Nanobody design against a fungal thioredoxin

The target was a thioredoxin from Fungi incertae sedis: MVQSVTSLSALQELISSGKPVAIDFYAVWCGPCKAISPKFEQWAAKYTGVTFIKVDVDQAAEIAGAMQITAMPTFMFFKDGKKVETVVGADPSKVEAAIAQIA

The starting nanobody, numbered sequentially along its chain, was: QVQLVESGGGLVQPGGSLRLSCAASGIERNRTVEGWYRQAPGKQRELVARSFDDDIFAYADSVKGRFTISRDNDKSTVYLQMNSLKPEDTAVYYCNILRKKSKKMMGPLSWGQGTQVTVSS

Predicted starting complex, target first:
Amino acid sequence: MVQSVTSLSALQELISSGKPVAIDFYAVWCGPCKAISPKFEQWAAKYTGVTFIKVDVDQAAEIAGAMQITAMPTFMFFKDGKKVETVVGADPSKVEAAIAQIA
Amino acid sequence: QVQLVESGGGLVQPGGSLRLSCAASGIERNRTVEGWYRQAPGKQRELVARSFDDDIFAYADSVKGRFTISRDNDKSTVYLQMNSLKPEDTAVYYCNILRKKSKKMMGPLSWGQGTQVTVSS
């Protein structure tokens, strides 16, 4: 399941938890975000060793600022507490490749 | 190049009103997403209002019924009408406006430098 996160401290705990993390930064008014969201949910069910997170940039402005998010969707991928990859835009092939890289 | 200038802030008594403006230059005339955020001292930035095209997507619960977002397409200006102001509305207010959209992404959003609103007796 894709977890919603709104606090920076909660996000940092998940990133440091020892499992790889895939994050979908989105906005509710963002059409491309809505288009790729079902695939992100499907990937969460497929890659069960990865923690899947979604962050609403309007509801979690502190996180969006700290991560310097300016375009949506933006995906970030963490392994061993370190950022491995960033994908900007609703590009399913690039996003799944990044998930597989950290899985 | 997009430049945003917020204005209309100031000192006002509780119960008063202010109208904030966000003037944009260098933006395409058909921009479709705009919003207002605020940040009080020692607090994180929060969404105040968001609109997309002519639809209102959100108001913060704390401002519902008191604040109204609107725009003037002829002047490329976004407004925030703030009524029944309270001390807890004291903050720096920022606007943002969408610069680009495509089939795959929306953004970046452009941000202004902010305008101070102070509500105190």
């Amino acid at each position: 399941m894709v977890q919603s996160v709104t606090s920076l401290s909660a996000l940092q705990e998940l990133i440091s938890s020892g499992k790889p993390v895939a994050i979908d930064f989105y906005a509710v008014w963002c059409g491309p975000c809505k288009a790729i969201s079902p695939k992100f949910e499907q990937w969460a069910a497929k890659y069960t060793g990865v923690t899947f997170i979604k962050v609403d940039v309007d509801q979690a402005a502190e996180i969006a600022g700290a991560m310097q998010i300016t375009a949506m969707p933006t995906f970030m991928f963490f392994k061993d507490g370190k950022k491995v990859e960033t994908v900007v835009g609703a590009d399913p092939s690039k996003v799944e490749a990044a998930i597989a890289q950290i899985a | 190049q997009v430049q945003l200038v917020e204005s209309g802030g100031g000192l006002v008594q509780p119960g008063g009103s202010l109208r904030l403006s966000c003037a944009a230059s260098g933006i395409e005339r058909n921009r479709t997403v705009e919003g207002w955020y605020r940040q009080a001292p020692g607090k994180q930035r929060e969404l105040v209002a968001r609109s997309f095209d002519d639809d209102i997507f959100a108001y913060a619960d704390s401002v519902k019924g008191r604040f109204t977002i609107s725009r003037d397409n002829d002047k490329s200006t976004v407004y925030l009408q703030m009524n029944s102001l309270k001390p807890e509305d004291t903050a720096v207010y920022y606007c943002n406006i969408l610069r680009k959209k495509s089939k795959k992404m929306m953004g970046p959003l452009s941000w202004g430098q902010g305008t101070q609103v102070t509500v105190s007796s």

Every structure and every effect on binding described here came from computation, and none was measured in an experiment.

Grafting Lys104 to Gly onto the starting design, which served as the first template, loosened its predicted grip on the target. This CDR3 lysine had made a backbone-to-backbone hydrogen bond with target Ala90, and the candidate could not be docked with confidence. Glycine can make the same bond, so the cost may have come from a floppier loop.

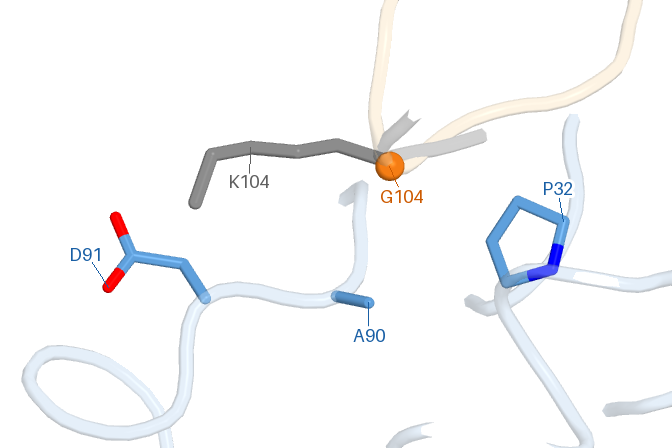
Lys104 to Gly near target Pro32, Ala90 and Asp91, with the old side chain in gray, the new one in orange and target residues in blue. These views use one predicted model apiece and draw its polar contacts as dashes; the text counts only contacts that most of the models share.

With Arg50 to Gly, Phe52 to Glu and Phe57 to Leu introduced in CDR2, predicted affinity fell sharply. Arg50 had formed a salt bridge with target Asp58 and lain against Trp29, Phe57 had covered target Val28 and Trp29, and Phe52 had grazed Trp29. No reliable pose emerged. Losing a charge pair and two aromatic rings was a plausible cause, though the swaps could not be judged separately.

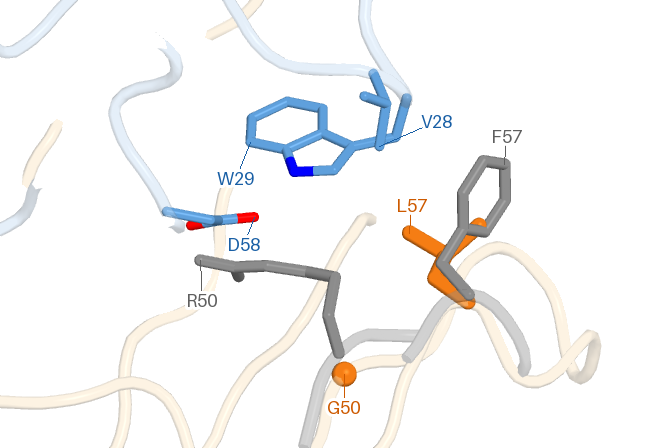
Phe57 to Leu and Arg50 to Gly, laid onto the template's pose, with target Val28, Trp29 and Asp58.

Predicted binding for the Met105 to Ala candidate seemed weaker than for the template. The CDR3 methionine had only brushed target Pro32, Ala71, Met72, Pro73, Val88 and Gly89, and the alanine version had no dependable pose. Such light contacts did little to explain the loss.

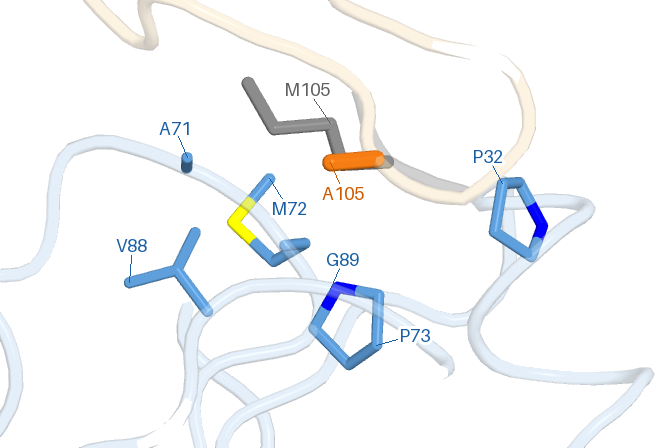
Met105 to Ala with target Pro32, Ala71, Met72, Pro73, Val88 and Gly89.

The Leu98 to Tyr swap in CDR3 was predicted to favor binding, and this candidate became the template. Leucine had made no lasting contact, whereas tyrosine reached target Trp29 and Met72, probably because its larger ring could span the gap to these hydrophobic side chains. Nearby contacts were reshuffled: binder Met105 settled against target Val88, Leu109 moved from Trp29 to Thr70, Pro108 eased off Thr70, and Phe57 left Val28.

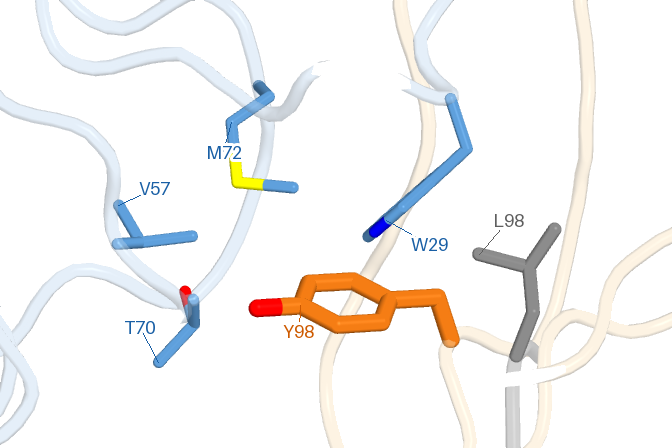
Leu98 to Tyr with target Trp29, Val57, Thr70 and Met72.

Adding Lys104 to His, Met105 to Leu and Pro108 to Tyr to the template weakened its modelled hold. His104 kept the backbone bond to target Ala90 and also rested on that residue. Leu105 touched target Ala71 in place of Val88, and Tyr108 gained packing and a backbone hydrogen bond at target Thr70. The contacts looked richer, so they did not account for the decline.

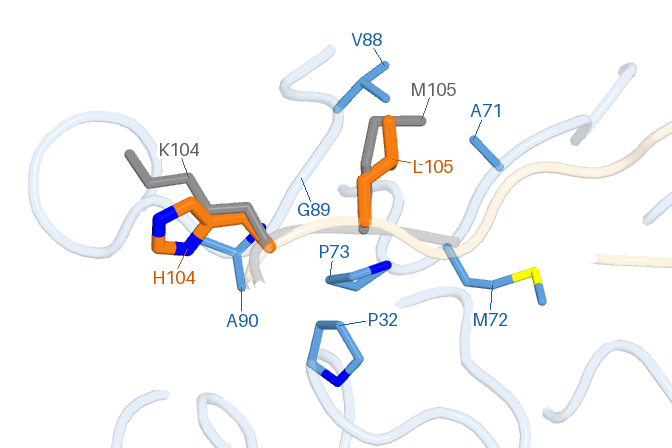
Lys104 to His and Met105 to Leu with target Pro32, Ala71, Met72, Pro73, Val88, Gly89 and Ala90.

Once Arg50 to Pro was introduced, computed affinity dropped steeply. The arginine had paired with target Asp58 and leaned on Trp29, and the model could not place the candidate convincingly. Proline has neither the charge nor the reach for that role, and it may also have distorted the strand.

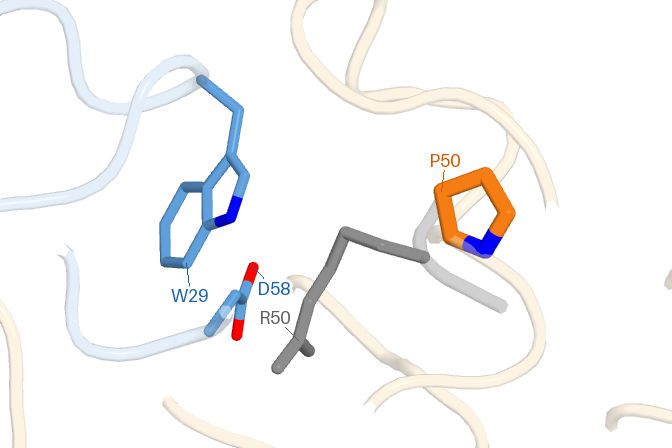
Arg50 to Pro, laid onto the template's pose, with target Trp29 and Asp58.

The candidate combining Ser102 to Phe, Lys103 to Gln and Met106 to Gly was predicted to bind far more weakly than the template. Ser102 and Lys103 had only skimmed target Pro32, but Met106 had nestled against Trp29, Cys30 and Pro32 while its backbone bonded to target Met72. The pose became uncertain. Removing the side chain at 106 was the likeliest cause, although it was not tested alone here.

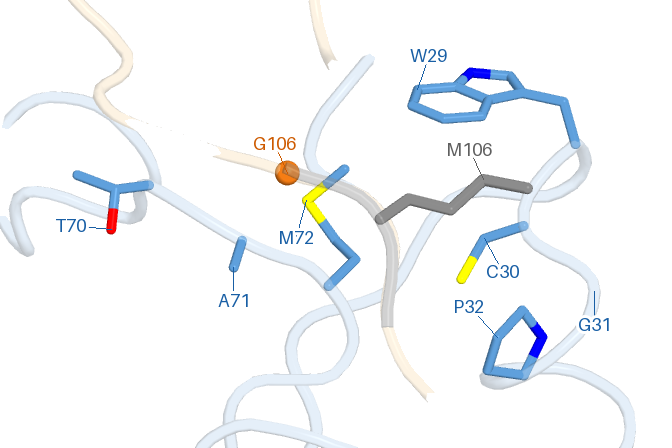
Met106 to Gly with target Trp29, Cys30, Gly31, Pro32, Thr70, Ala71 and Met72.

For Tyr98 to Ile, the predicted effect on binding was unfavorable. Isoleucine still touched target Trp29 but no longer reached Met72, which binder Leu109 picked up instead. Together with the original leucine, this suggested that a shorter aliphatic side chain could not bridge the two target residues as the ring did.

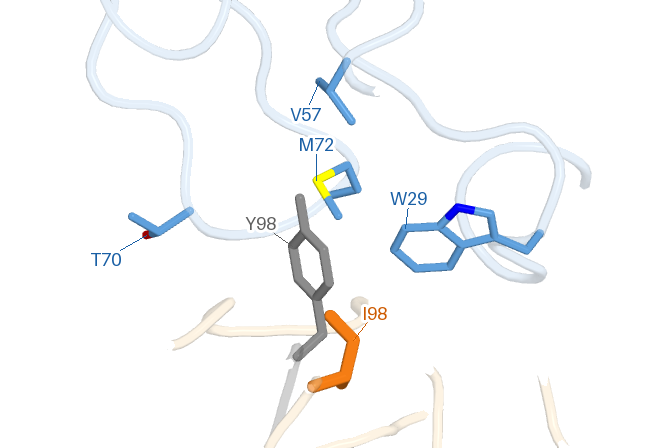
Tyr98 to Ile with target Trp29, Val57, Thr70 and Met72.

Grafting Phe52 to Val, Phe57 to Pro and Lys103 to Arg onto the template greatly loosened its predicted grip. Both phenylalanines had rested on target Trp29, while Lys103 had been at the fringe, near target Pro32. No trustworthy pose was found. The loss of aromatic cover on Trp29, or a proline disturbing CDR2, seemed more likely to matter than the conservative swap at 103.

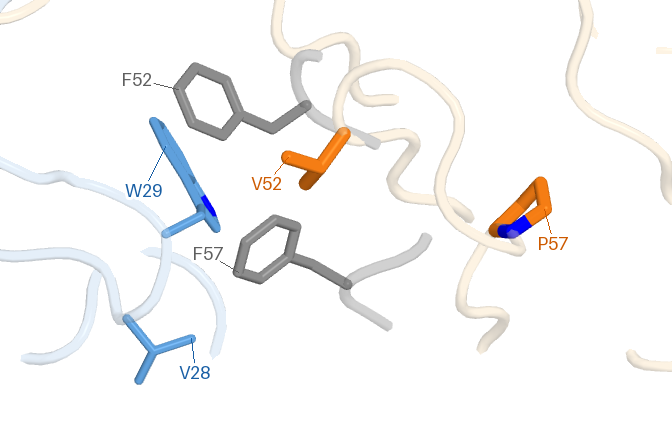
Phe52 to Val and Phe57 to Pro with target Val28 and Trp29.

With Arg50 to Ile in place, modelled affinity fell a long way. Isoleucine kept the contact with target Trp29 but could not pair with Asp58, and the binder shifted. Framework residues Tyr37 and Gln44 came away from target Ala61 and Glu62, the backbone bond to target Ala90 passed from Lys104 to Lys103, and Met105 gained contacts with target Pro32 and Met72. Hydrophobic packing at 50 was apparently not enough, which pointed to the salt bridge as an anchor.

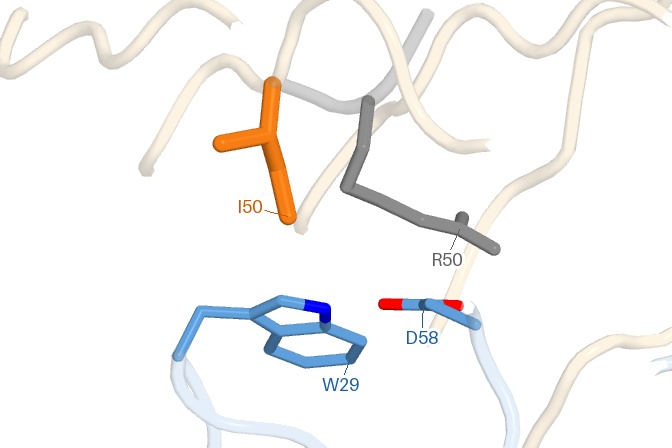
Arg50 to Ile with target Trp29 and Asp58.

Predicted binding for the candidate carrying Glu28 to Asn, Met105 to Ala and Met106 to Tyr seemed stronger than for the template, and all three swaps were carried forward. Binder position 28, in CDR1, made no stable contact either way, and Ala105 gave up the packing on target Val88. Tyr106 kept the backbone bond to target Met72 and lay against Trp29 and Pro32, though no longer Cys30. An aromatic ring suits tryptophan and proline surfaces, but no swap could be credited alone. Met105 to Ala had scored worse by itself earlier, so it was either outweighed or better suited to its new neighbors.

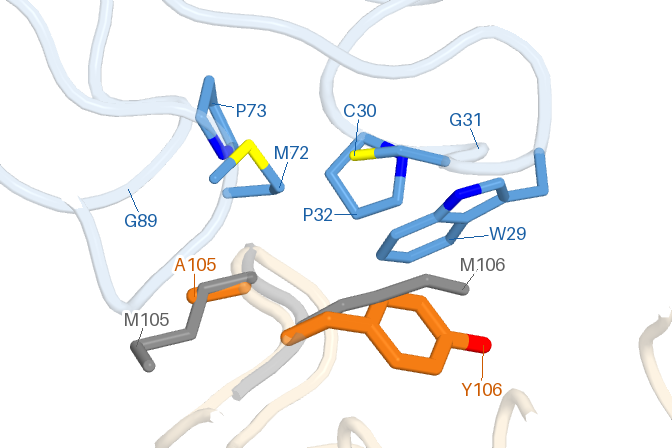
Met106 to Tyr and Met105 to Ala with target Trp29, Cys30, Gly31, Pro32, Met72, Pro73 and Gly89.

The combination of Ala58 to Tyr, Lys104 to Gly and Gly107 to His was predicted to be strongly unfavorable for binding. Binder Tyr58 reached target Gln59 and His107 met target Ala71, while Gly104 kept the backbone bond to target Ala90 but lost the packing there. Elsewhere, Tyr37 lost its hydrogen bond to target Asp58, Leu109 let go of target Thr70, and Lys103 came close to the like charge of target Lys94. These costs appeared to outweigh the new contacts.

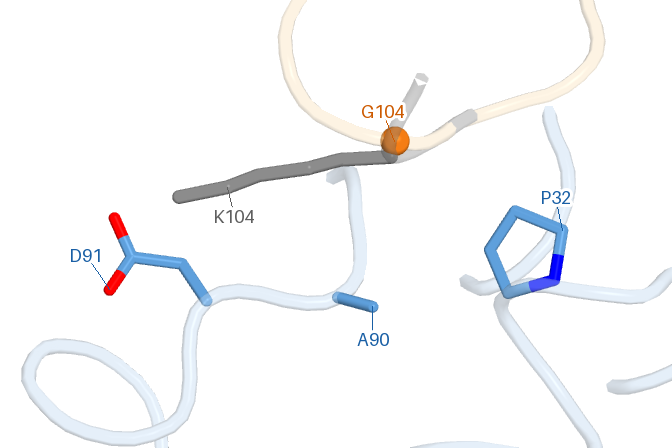
Lys104 to Gly with target Pro32, Ala90 and Asp91.

Making the Val33 to Ala swap in CDR1 tightened the predicted grip, and the candidate became the template. Alanine still touched target Trp29, and binder Phe52 regained its packing on the same ring. The smaller side chain may have left room for the surrounding aromatic residues to close in.

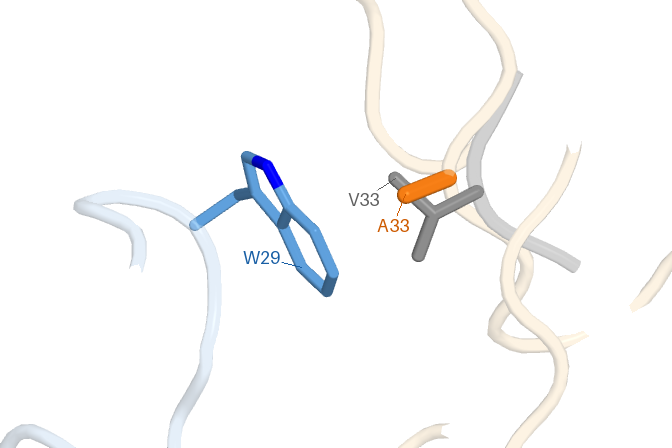
Val33 to Ala with target Trp29.

After Phe52 to Asn was introduced, computed affinity fell. Asparagine stayed against target Trp29 and added a hydrogen bond to its backbone, and binder Ile56, Tyr98 and Tyr106 each gained a contact. However, Phe57 lost its packing on both target Val28 and Trp29. The new polar bond seemed a poor trade for two rings around the tryptophan.

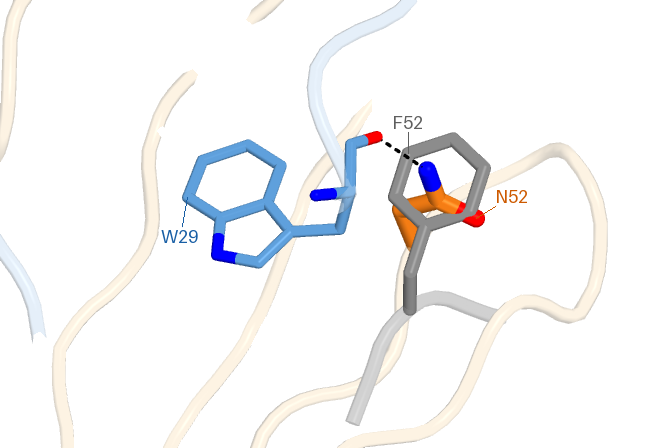
Phe52 to Asn with target Trp29.

Predicted binding for the Gly107 to His candidate seemed about level with the template, which was retained. Glycine had grazed target Thr70 and Ala71, whereas histidine pressed on Ala71. Binder Lys100 reached target Pro32, and Lys104 gained a contact with target Gly89 and a salt bridge with Asp91. In exchange, Leu109 lost its backbone bond and packing at target Thr70, so gains and losses may have cancelled. This also suggested that His107 alone did not explain the large drop when it accompanied Tyr58 and Gly104.

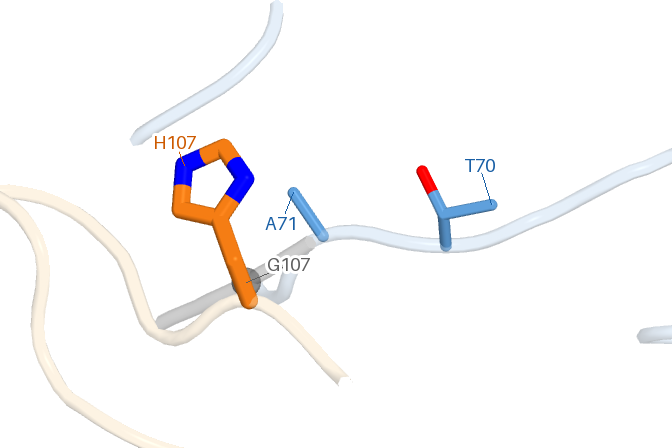
Gly107 to His with target Thr70 and Ala71.

The Tyr106 to Ser swap had a large, unfavorable effect on predicted binding. Serine kept the backbone bond to target Met72 and touched Trp29 and Cys30, but it no longer covered Pro32, and binder Lys104 lost its packing on target Ala90. Since methionine and tyrosine had both reached Pro32, the position appeared to need a large, mostly nonpolar side chain as well as its backbone bond.

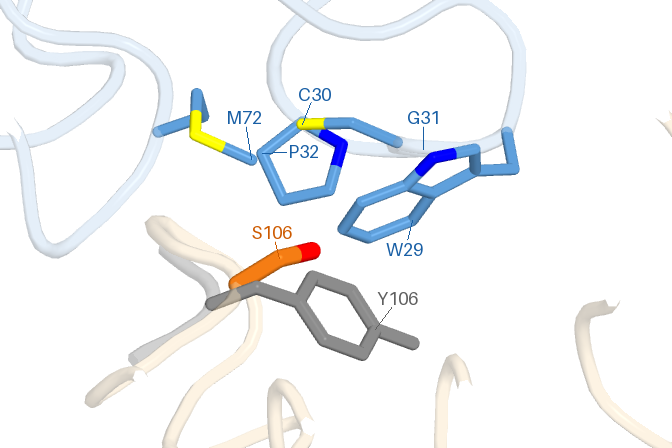
Tyr106 to Ser with target Trp29, Cys30, Gly31, Pro32 and Met72.

Grafting Asn30 to Arg, Asp53 to Thr and Ala58 to Tyr onto the template loosened its modelled grip. Binder positions 30 and 53 had no consistent target contact before or after. Tyr58 packed against target Gln59 and Tyr98 gained target Thr70, but Tyr37 again lost its hydrogen bond to target Asp58. That bond disappeared in both candidates containing Tyr58, hinting that bulk there disturbed it, though the swap was never isolated.

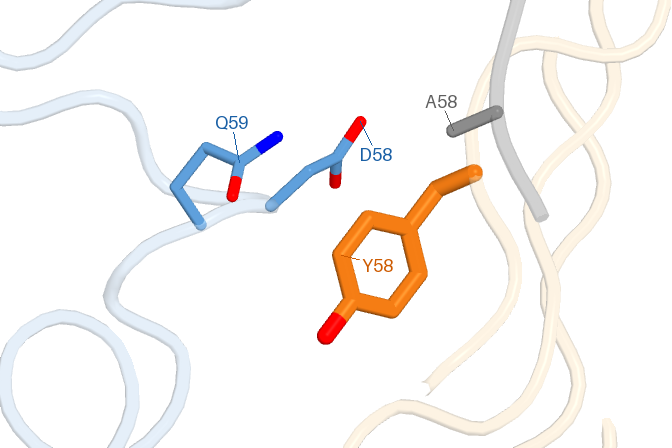
Binder Ala58 to Tyr with target Asp58 and Gln59.

The best design overall carried Glu28 to Asn, Val33 to Ala, Leu98 to Tyr, Met105 to Ala and Met106 to Tyr. It had a confidently modelled interface and was predicted to bind far better than the starting nanobody. Its sequence was: QVQLVESGGGLVQPGGSLRLSCAASGINRNRTAEGWYRQAPGKQRELVARSFDDDIFAYADSVKGRFTISRDNDKSTVYLQMNSLKPEDTAVYYCNIYRKKSKKAYGPLSWGQGTQVTVSS

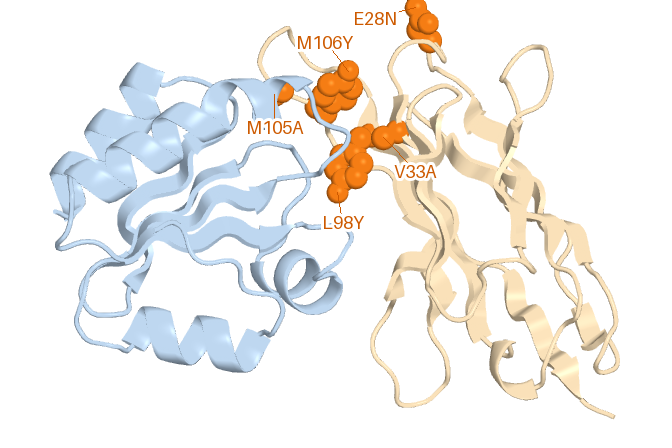
The final complex, with the target in pale blue, the binder in pale orange and side chains that differ from the start as orange spheres.

Taken together, the predictions favored a binder that enclosed target Trp29. They preferred aromatic rings at binder positions 52, 57, 98 and 106, with a small alanine at 33. Tyr98 also reached target Met72, and Tyr106 covered target Pro32. The other anchor was target Asp58, held by a salt bridge from Arg50, a hydrogen bond from Tyr37 and packing from Leu47, with Tyr37 and Gln44 extending the framework contact to target Ala61 and Glu62. CDR3 completed the interface through backbone hydrogen bonds from Lys104, Tyr106 and Leu109 to target Ala90, Met72 and Thr70, respectively.

The predictions disfavored removing the charge at binder position 50, a small side chain at 106, an aliphatic one at 98, asparagine at 52 and glycine at 104. Tyrosine at 58 was suspect on less direct evidence. Extra contacts at the rim brought no predicted gain, and the favored designs were those that improved the fit around target Trp29 while leaving the hold on Asp58 intact.